Nanobody mutations against a DUF1890 domain-containing protein

The target is a DUF1890 domain-containing protein from Euryarchaeota.

Target sequence: MAEGQTPQPKTALLVLGCPQVPVQTSIALYLINRLKKAGISPVVAGNKAANTLLVVADQDRHYLGEVIDLDRAIGLITDGKRTFDLCFVFIHNDAGVSYAATMGAISKAKLYGLVYGEHFEEQAKKIDFPCTVVAAKAVHNPLPLKKAIDEVAPWAA

Starting nanobody, numbered sequentially along the chain: EVQLVESGGGLVKPGGSLRLSCAASGFSFSIYVMAWFRQAPGKEREFVSAIDKGDSTQYADSVKGRFTISRDNAKNSLYLQMNSLRAEDTAVYYCARSNWNGPSDSENRYPYWGQGTLVTVSS

Co-folded model of the target and the binder:
């Protein structure tokens, strides 16, 4: 660990709500891949639908590690039983903004709001708490959001 | 690609005024924190002013009351109105964008920068 610098992050939480916007699953798998290549252990905390889509898309577990229920993850963090260095919240609606606010309140993790979908600008404007915002329209085409994530390069600490 | 292009710099006498502009492209301008920094020759780059997506502003003490930051989201443009200019305001002025949600005077919160525009305040 370098003297006088923030320790390299070792763990990341990915928070996924309703997978209504098509790019959510593909970007989550992309982000998992990049985090793992950087030596960061990803954990997915999703609702049932989001978790099911990931598991089906990655049946051989080439990318996925631990997957837990979103409500369970919130409880574990609130109780101090789990901690993470990074937290990525997937935001395409008001629920996503609320999850990001919750994570900012209950965790010390460095918080990233990944904002996408048709109305991503409106959702980004609702974020009024400490957060690094990564935003792109990205509805069916994942490339604008992938590019925005790459420009921030959250795994390169 | 995030692009920030500053303009409006030039030579001005003490007590004069200038308006700097920053044309932004390649991103959704209205949702990001934007800032001005400046760097005088031989000095470290210093914070001037920042404005968030809700038009909340922050100013360095040295420019309060003389400089006004503003944004025009319809034109994807950031502005700095500089009044009552002094010799110590001579610097290259940089437009910057942050992903951080709120105005900040910390340079490391701004990963995106323009090339700068020179302001010279001299008799």
């Amino acid at each position: 660990m370098a003297e006088g610098q923030t320790p390299q992050p070792k763990t990341a939480l990915l928070v996924l709500g309703c997978p209504q916007v098509p790019v959510q699953t593909s970007i989550a798998l992309y982000l998992i891949n990049r985090l793992k290549k950087a030596g960061i252990s990803p954990v997915v905390a999703g609702n049932k639908a989001a978790n099911t889509l990931l598991v089906v898309a990655d049946q051989d577990r080439h990318y996925l590690g631990e997957v837990i229920d979103l409500d369970r993850a919130i409880g574990l963090i609130t109780d101090g039983k789990r901690t993470f260095d990074l937290c990525f919240v997937f935001i395409h609606n008001d629920a996503g903004v609320s999850y990001a606010a919750t994570m900012g309140a209950i965790s010390k993790a460095k918080l990233y709001g990944l904002v996408y979908g048709e109305h991503f600008e409106e959702q980004a404007k609702k974020i009024d708490f400490p957060c690094t915002v990564v935003a792109a329209k990205a509805v069916h085409n994942p490339l604008p959001l992938k590019k925005a994530i790459d420009e921030v390069a959250p795994w390169a600490a | 690609e995030v692009q920030l292009v500053e303009s409006g710099g030039g030579l001005v006498k003490p007590g004069g005024s200038l308006r700097l502009s920053c044309a932004a492209s390649g991103f959704s301008f209205s949702i990001y924190v934007m800032a001005w920094f400046r760097q005088a020759p031989g000095k470290e780059r210093e914070f001037v002013s920042a404005i968030d997506k809700g038009d909340s502003t922050q100013y360095a003490d040295s420019v309060k009351g003389r400089f006004t930051i503003s944004r025009d989201n319809a034109k994807n443009s950031l502005y700095l109105q500089m009044n009552s200019l002094r010799a110590e305001d001579t610097a290259v002025y940089y437009c910057a964008r942050s992903n951080w949600n709120g105005p900040s005077d910390s340079e490391n919160r701004y990963p995106y920068w323009g090339q700068g525009t020179l302001v010279t305040v001299s008799s």

All structures and changes in binding described here come from prediction, not from measurement.

1. R109I is predicted to be damaging relative to the parent, the best design so far, which here is the starting nanobody. Binder Arg109, in CDR3, has no stable contact with the target, yet with isoleucine the nanobody cannot be placed reliably. The contacts do not explain the loss, and the mutation is dropped.

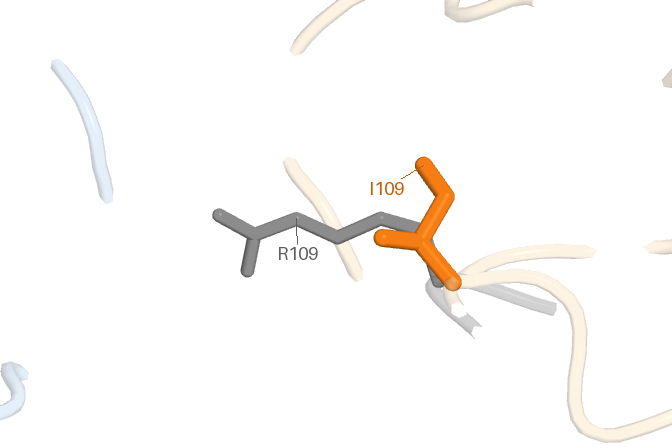
R109I, with the old side chain gray and the new one orange; target residues, blue in close-ups, are too distant to appear. The close-ups each come from a single predicted structure, whose polar contacts are dashed; only those that persist from model to model count as bonds in the text.

2. With P111L, predicted binding is stronger. The CDR3 proline makes no lasting target contact, whereas leucine just reaches target Glu151. So light a touch may not account for the gain, and releasing proline's backbone constraint could also help the loop settle. This candidate becomes the parent.

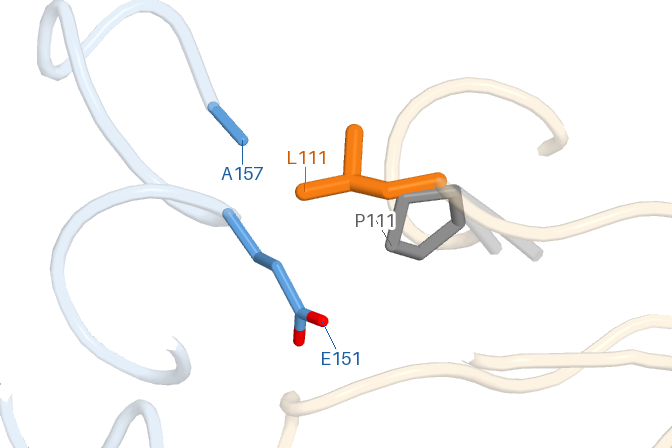
P111L with target Glu151 and Ala157.

3. The predicted effect of W100S is negative. In CDR3, Trp100 lies against target Pro130 and Cys131, while serine only grazes Cys131. Neighboring binder Asn101 also loses its packing against that cysteine, suggesting that the broad ring both covers the target loop and steadies its neighbor. Tryptophan stays.

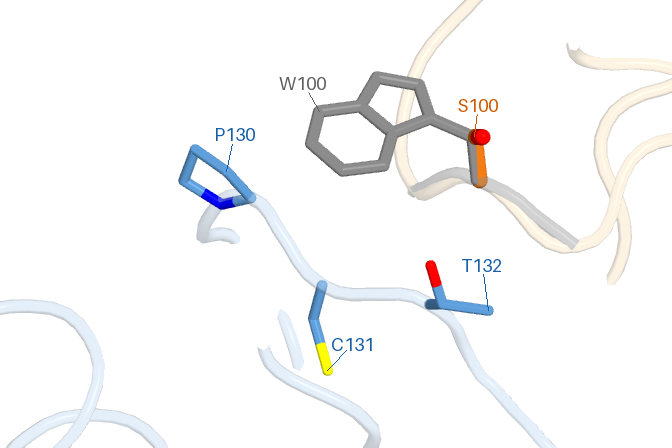
W100S with target Pro130, Cys131 and Thr132.

4. D55G+Q58L+R109E is predicted to be tolerated, with binding about level with the parent's. Positions 55 and 58 in CDR2 and 109 in CDR3 form no persistent target contacts before or after, which may be why the combined changes in charge matter so little. None is carried forward.

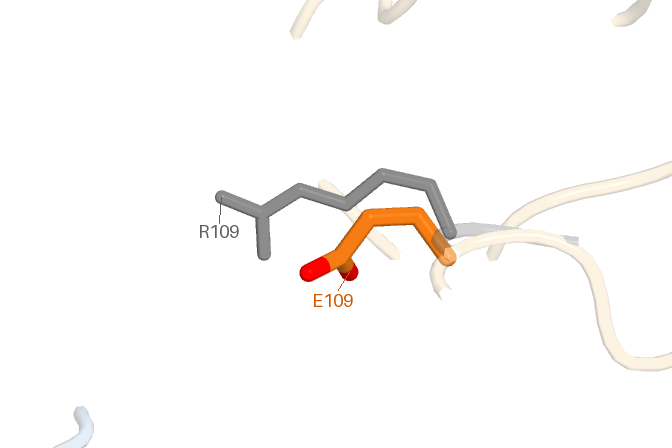
R109E, with no target residue near enough to show.

5. S56T leaves predicted binding essentially unchanged. Threonine keeps the hydroxyl and adds a methyl group at a CDR2 position where neither residue engages the target consistently. The parent is retained.

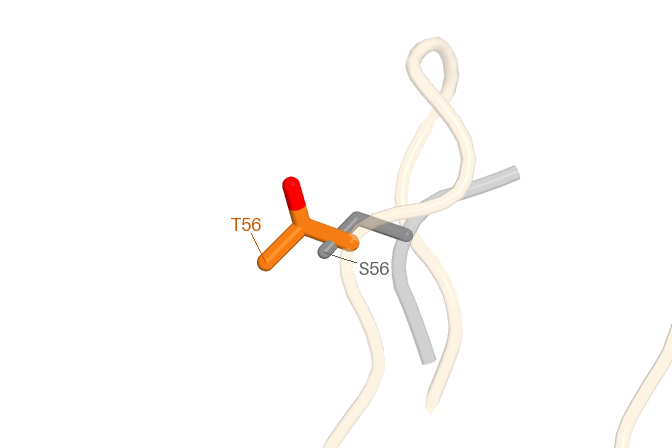
S56T, with no target residue within drawing range.

6. With S28R+W100N+N101F, predicted binding is much weaker. In the parent, CDR1 Ser28 rests against target Phe120 and Glu121 and hydrogen-bonds to the glutamate. In CDR3, Trp100 covers target Pro130 and Cys131, and Asn101 hydrogen-bonds to the backbone of target Ile127 and Phe129, which a phenyl ring cannot do. The candidate has no reliable binding geometry and is discarded, with the blame not assignable to any single mutation.

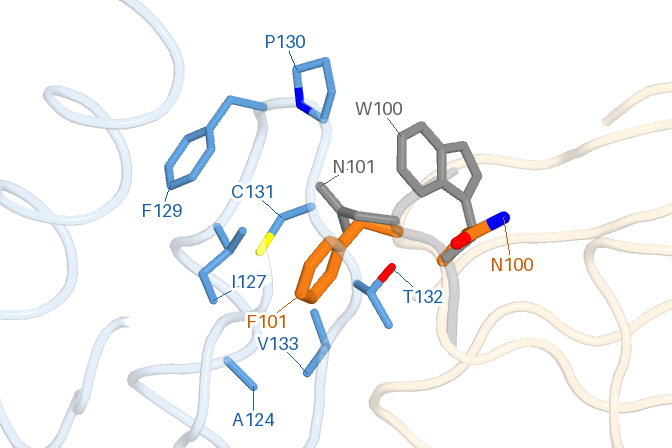
N101F and W100N, overlaid on the parent's pose, near target Ile127, Phe129, Pro130 and Cys131.

7. N101V+L111I+Y112E is predicted to be severely damaging. These CDR3 mutations remove the Asn101 amide, reshape Leu111 and replace Tyr112, which packs against and hydrogen-bonds to target Glu151. A glutamate there might repel Glu151, but no dependable complex emerges and the effects cannot be separated. The parent stands.

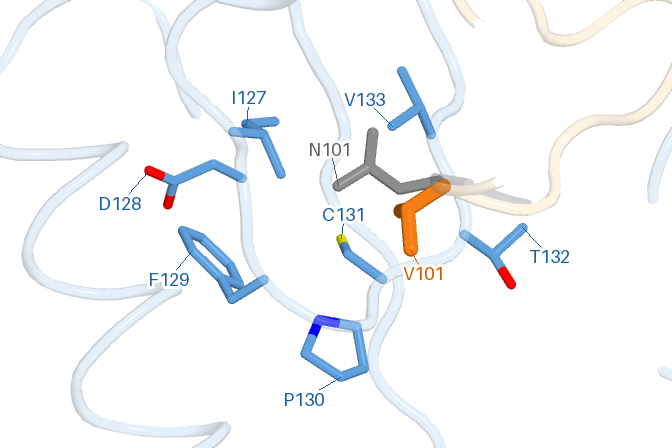
N101V, overlaid on the parent's pose, beside target residues Ile127 through Val133.

8. Predicted binding is weaker with W100I. Isoleucine leans on target Thr132 instead of Pro130 and Cys131, and binder Asn101 again loses its packing against Cys131. Together with the serine result, this suggests that the site needs a broad, flat side chain and that hydrophobicity alone is insufficient. Trp100 is kept.

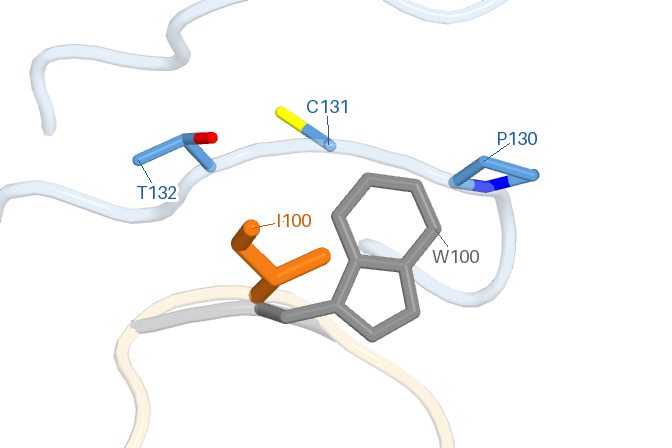
W100I with target Pro130, Cys131 and Thr132.

9. N99Y has a strongly negative predicted effect. Asn99 in CDR3 pairs backbone to backbone with Val133 in a target strand, and its side chain also hydrogen-bonds to that residue's backbone. Tyrosine is probably too large to reproduce this close arrangement, though the candidate's placement is too uncertain to tell. It is set aside.

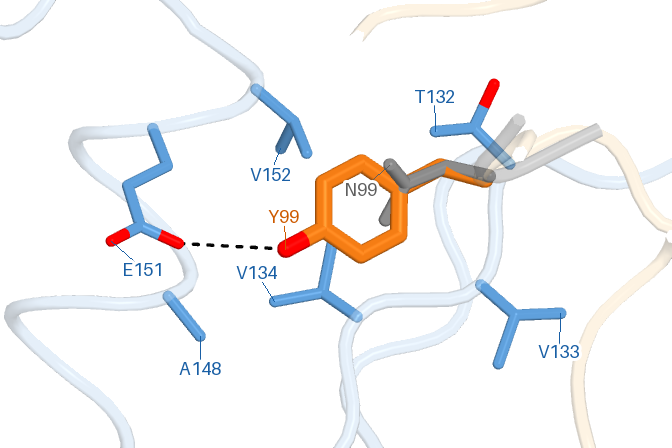
N99Y with nearby target residues, including Val133, Glu151 and Val152.

10. G102V+S106D+Y112W is predicted to be advantageous. Within CDR3, Val102 brushes target Pro130, where glycine had no regular contact, and position 106 remains unengaged. Trp112 keeps the packing against target Glu151 but gives up tyrosine's hydrogen bond, while binder Asn101 gains a hydrogen bond to the backbone of target Cys131. A stiffer loop or a larger ring could contribute, but no mutation is tested alone. All three enter the parent.

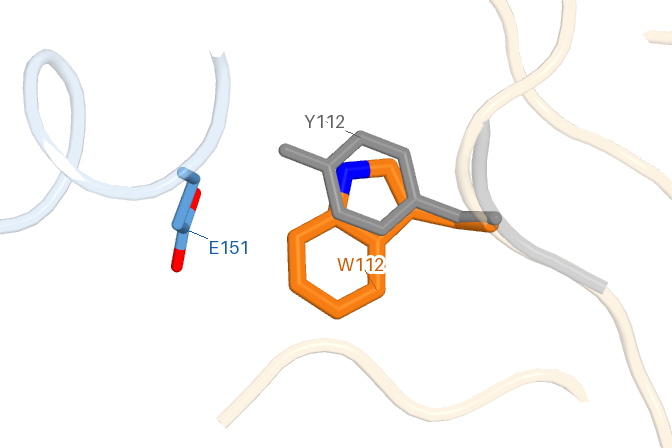
Y112W beside target Glu151.

11. The predicted effect of D52N is neutral. Swapping the acid for an amide removes a charge from CDR2 with little change in shape, and neither form holds a contact with the target. The parent keeps Asp52.

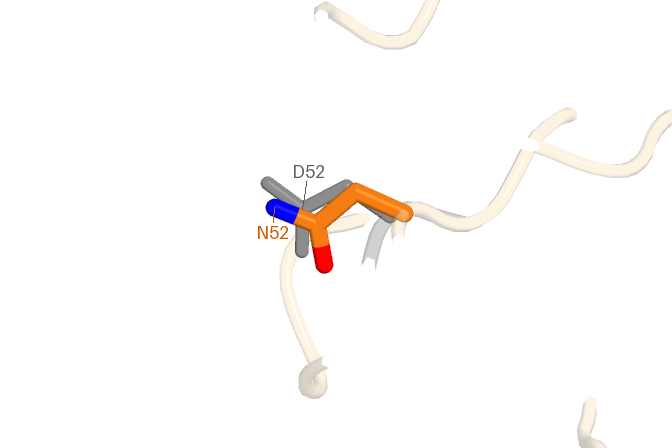
D52N, with no target residue close enough to appear.

12. N99V makes predicted binding far weaker. Valine preserves the main-chain pairing with target Val133 and rests against Thr132, but loses the side-chain hydrogen bond to Val133 and the packing that the parent's Asn99 now makes with target Val152. Binder Tyr32 also loses its bond to the backbone of target Ala135. Main-chain pairing thus seems insufficient without the amide, and Asn99 stays.

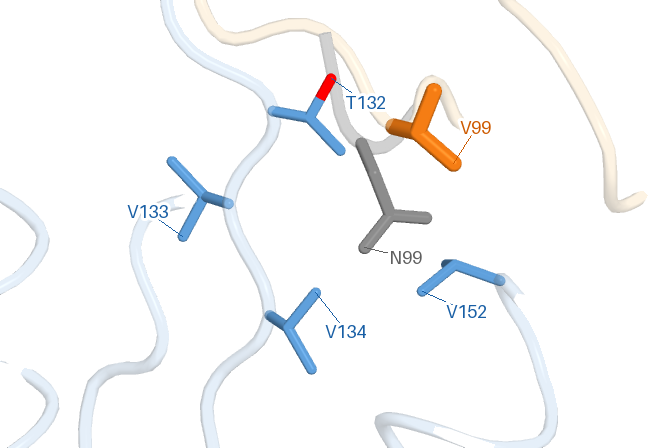
N99V with target Thr132, Val133, Val134 and Val152.

13. R109L has a positive predicted effect. Neither side chain makes a sustained target contact, and binder Ile31 even loses its packing against target Glu121, so the contacts do not explain the gain. Isoleucine was damaging here in an earlier parent and glutamate was tolerated in a combination, which may point to an influence of side-chain shape on CDR3 conformation. Leu109 is carried forward.

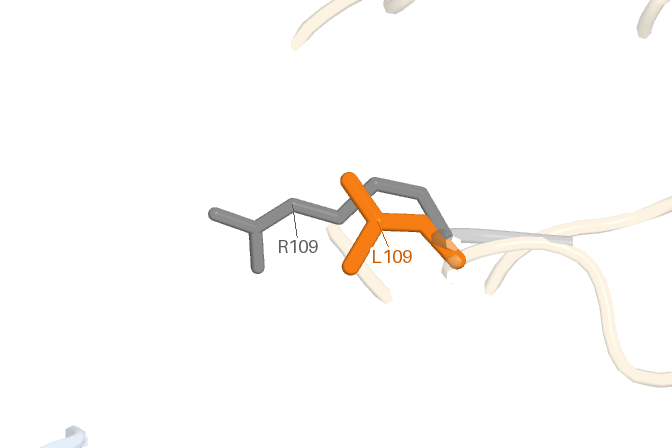
R109L, with the target too far away to be drawn.

14. Y32I is predicted to be highly damaging. Tyr32 in CDR1 hydrogen-bonds to the backbone of target Ala135, whereas the shorter isoleucine has no hydroxyl and finds no stable contact. Packing shifts elsewhere in the binder: Ile31 regains target Glu121, Asn101 trades target Pro130 for Val133, and Asn99 stops packing against Val133. The new contacts apparently cannot make up for the tyrosine, which is retained.

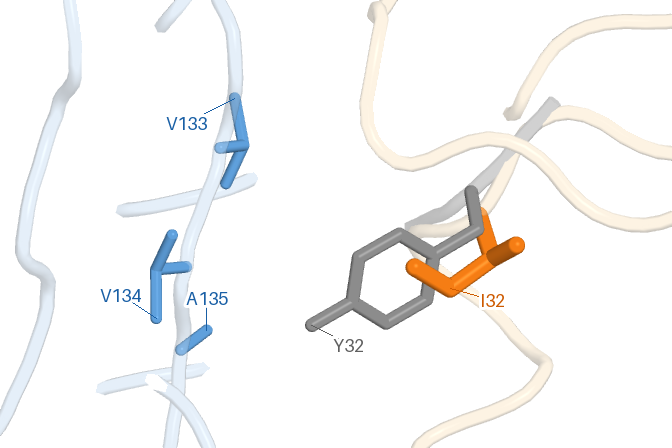
Y32I with target Val133, Val134 and Ala135.

15. S30G is predicted to be tolerated, with no clear gain or loss. Glycine removes the faint contact between CDR1 Ser30 and target Lys125, and binder Asn99 no longer packs against target Val133. Neither contact appears essential, and the parent is unchanged.

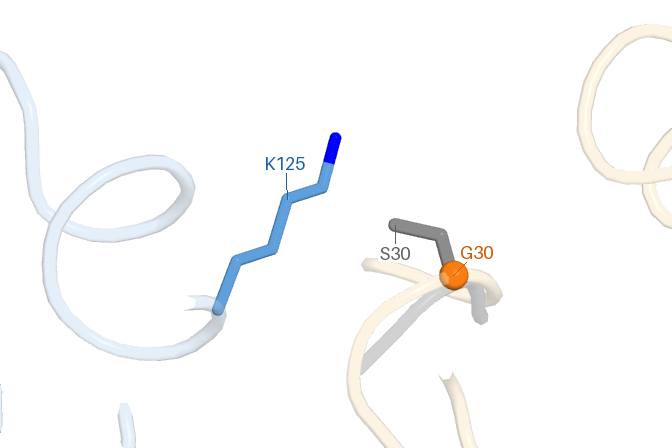
S30G beside target Lys125.

16. For N101M, predicted binding is weaker. Methionine keeps the main-chain bond to target Cys131 and packs against Ile127 and Val133, but loses asparagine's side-chain bonds to the backbone of Ile127, Phe129 and Cys131. Binder Val102 picks up target Phe129, while binder Asn99 loses target Val152. Nonpolar packing seems a poor substitute for satisfying this loop's polar backbone, and the mutation is not kept.

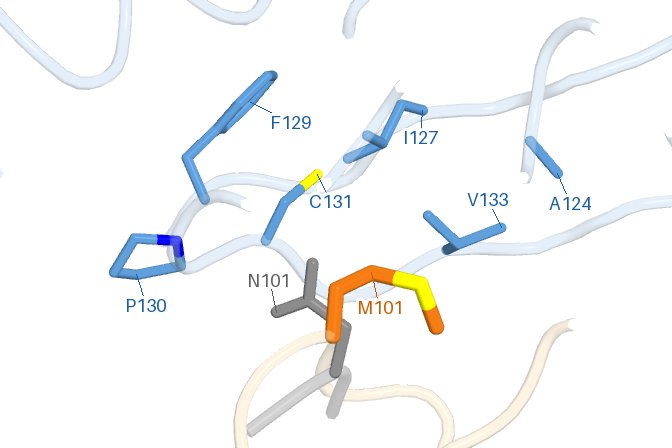
N101M with target residues including Ile127, Phe129, Cys131 and Val133.

17. The predicted effect of K53R is negative. Like Lys53 in CDR2, arginine lies against target Lys125 and hydrogen-bonds to the backbone of target Ile127, and it adds a bond to the Lys125 backbone. Binder Ile31 regains target Glu121, while binder Asn99 loses its packing against target Val133. These contacts offer no clear explanation, although the bulkier guanidinium group might shift the fit. Lysine stays.

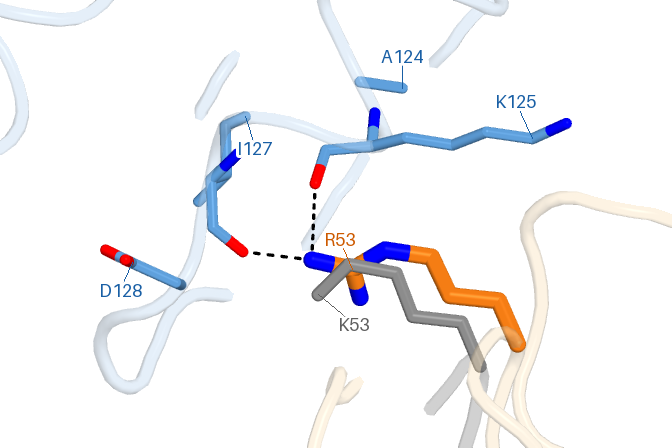
K53R with target Ala124, Lys125, Ile127 and Asp128.

18. Y32I+K53Y+W100M gives much weaker predicted binding. Across the CDRs, it removes the hydroxyl that bonds to target Ala135, the amine that bonds to target Ile127 and the ring that covers target Pro130. The model finds no trustworthy orientation for the candidate. Y32I was highly damaging alone and may suffice to explain this, leaving the share of the others unknown. The parent is kept.

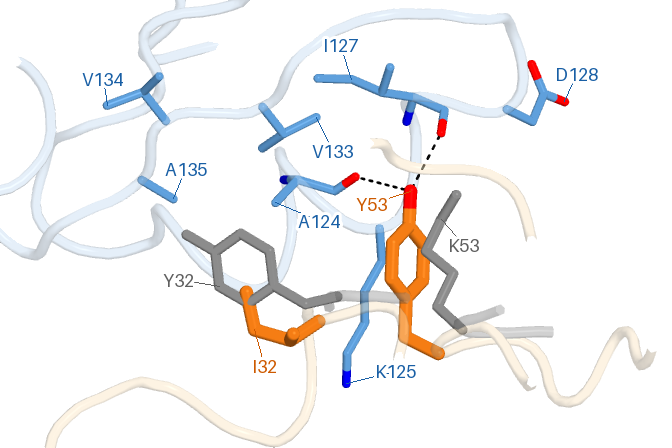
K53Y and Y32I, overlaid on the parent's pose, near target Lys125, Ile127, Val133 and Ala135.

The best design is candidate 13, which carries P111L+G102V+S106D+Y112W+R109L. Its predicted binding is far stronger than that of the starting nanobody, and its interface is modelled with moderate confidence.

Final sequence: EVQLVESGGGLVKPGGSLRLSCAASGFSFSIYVMAWFRQAPGKEREFVSAIDKGDSTQYADSVKGRFTISRDNAKNSLYLQMNSLRAEDTAVYYCARSNWNVPSDDENLYLWWGQGTLVTVSS

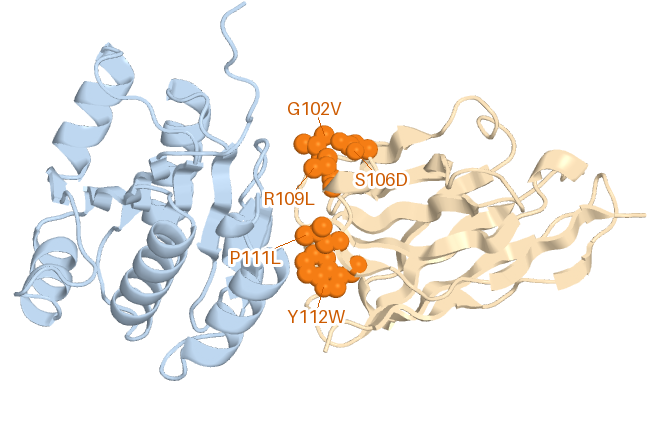
The final complex, with the target pale blue, the binder pale orange and the side chains that differ from the start as orange spheres.

The predictions favor a binder that hydrogen-bonds to the target's exposed backbone along the loop and strand from Ile127 to Ala135. This calls for compact amides in the binder, Asn99 facing target Val133 and Asn101 facing the loop, together with the reach and hydroxyl of Tyr32 toward target Ala135. At binder position 53, which bonds to target Ile127, lysine is preferred to arginine.

Around these bonds, the predictions favor the broad ring of binder Trp100 over target Pro130 and Cys131. Binder Ser28 and Ile31 sit against the target helix spanning Phe120 to Lys125, though neither is varied alone. The predicted gains come from the rest of CDR3: leucines at 109 and 111, and Val102, Asp106 and Trp112 as a group, with Val102 on target Pro130 and Trp112 on target Glu151.

The changes to avoid in the binder are nonpolar or aromatic replacements for Asn99 and Asn101, smaller side chains in place of Tyr32 or Trp100, and isoleucine at 109. The mutations tried at binder positions 30, 52, 55, 56 and 58 make little predicted difference.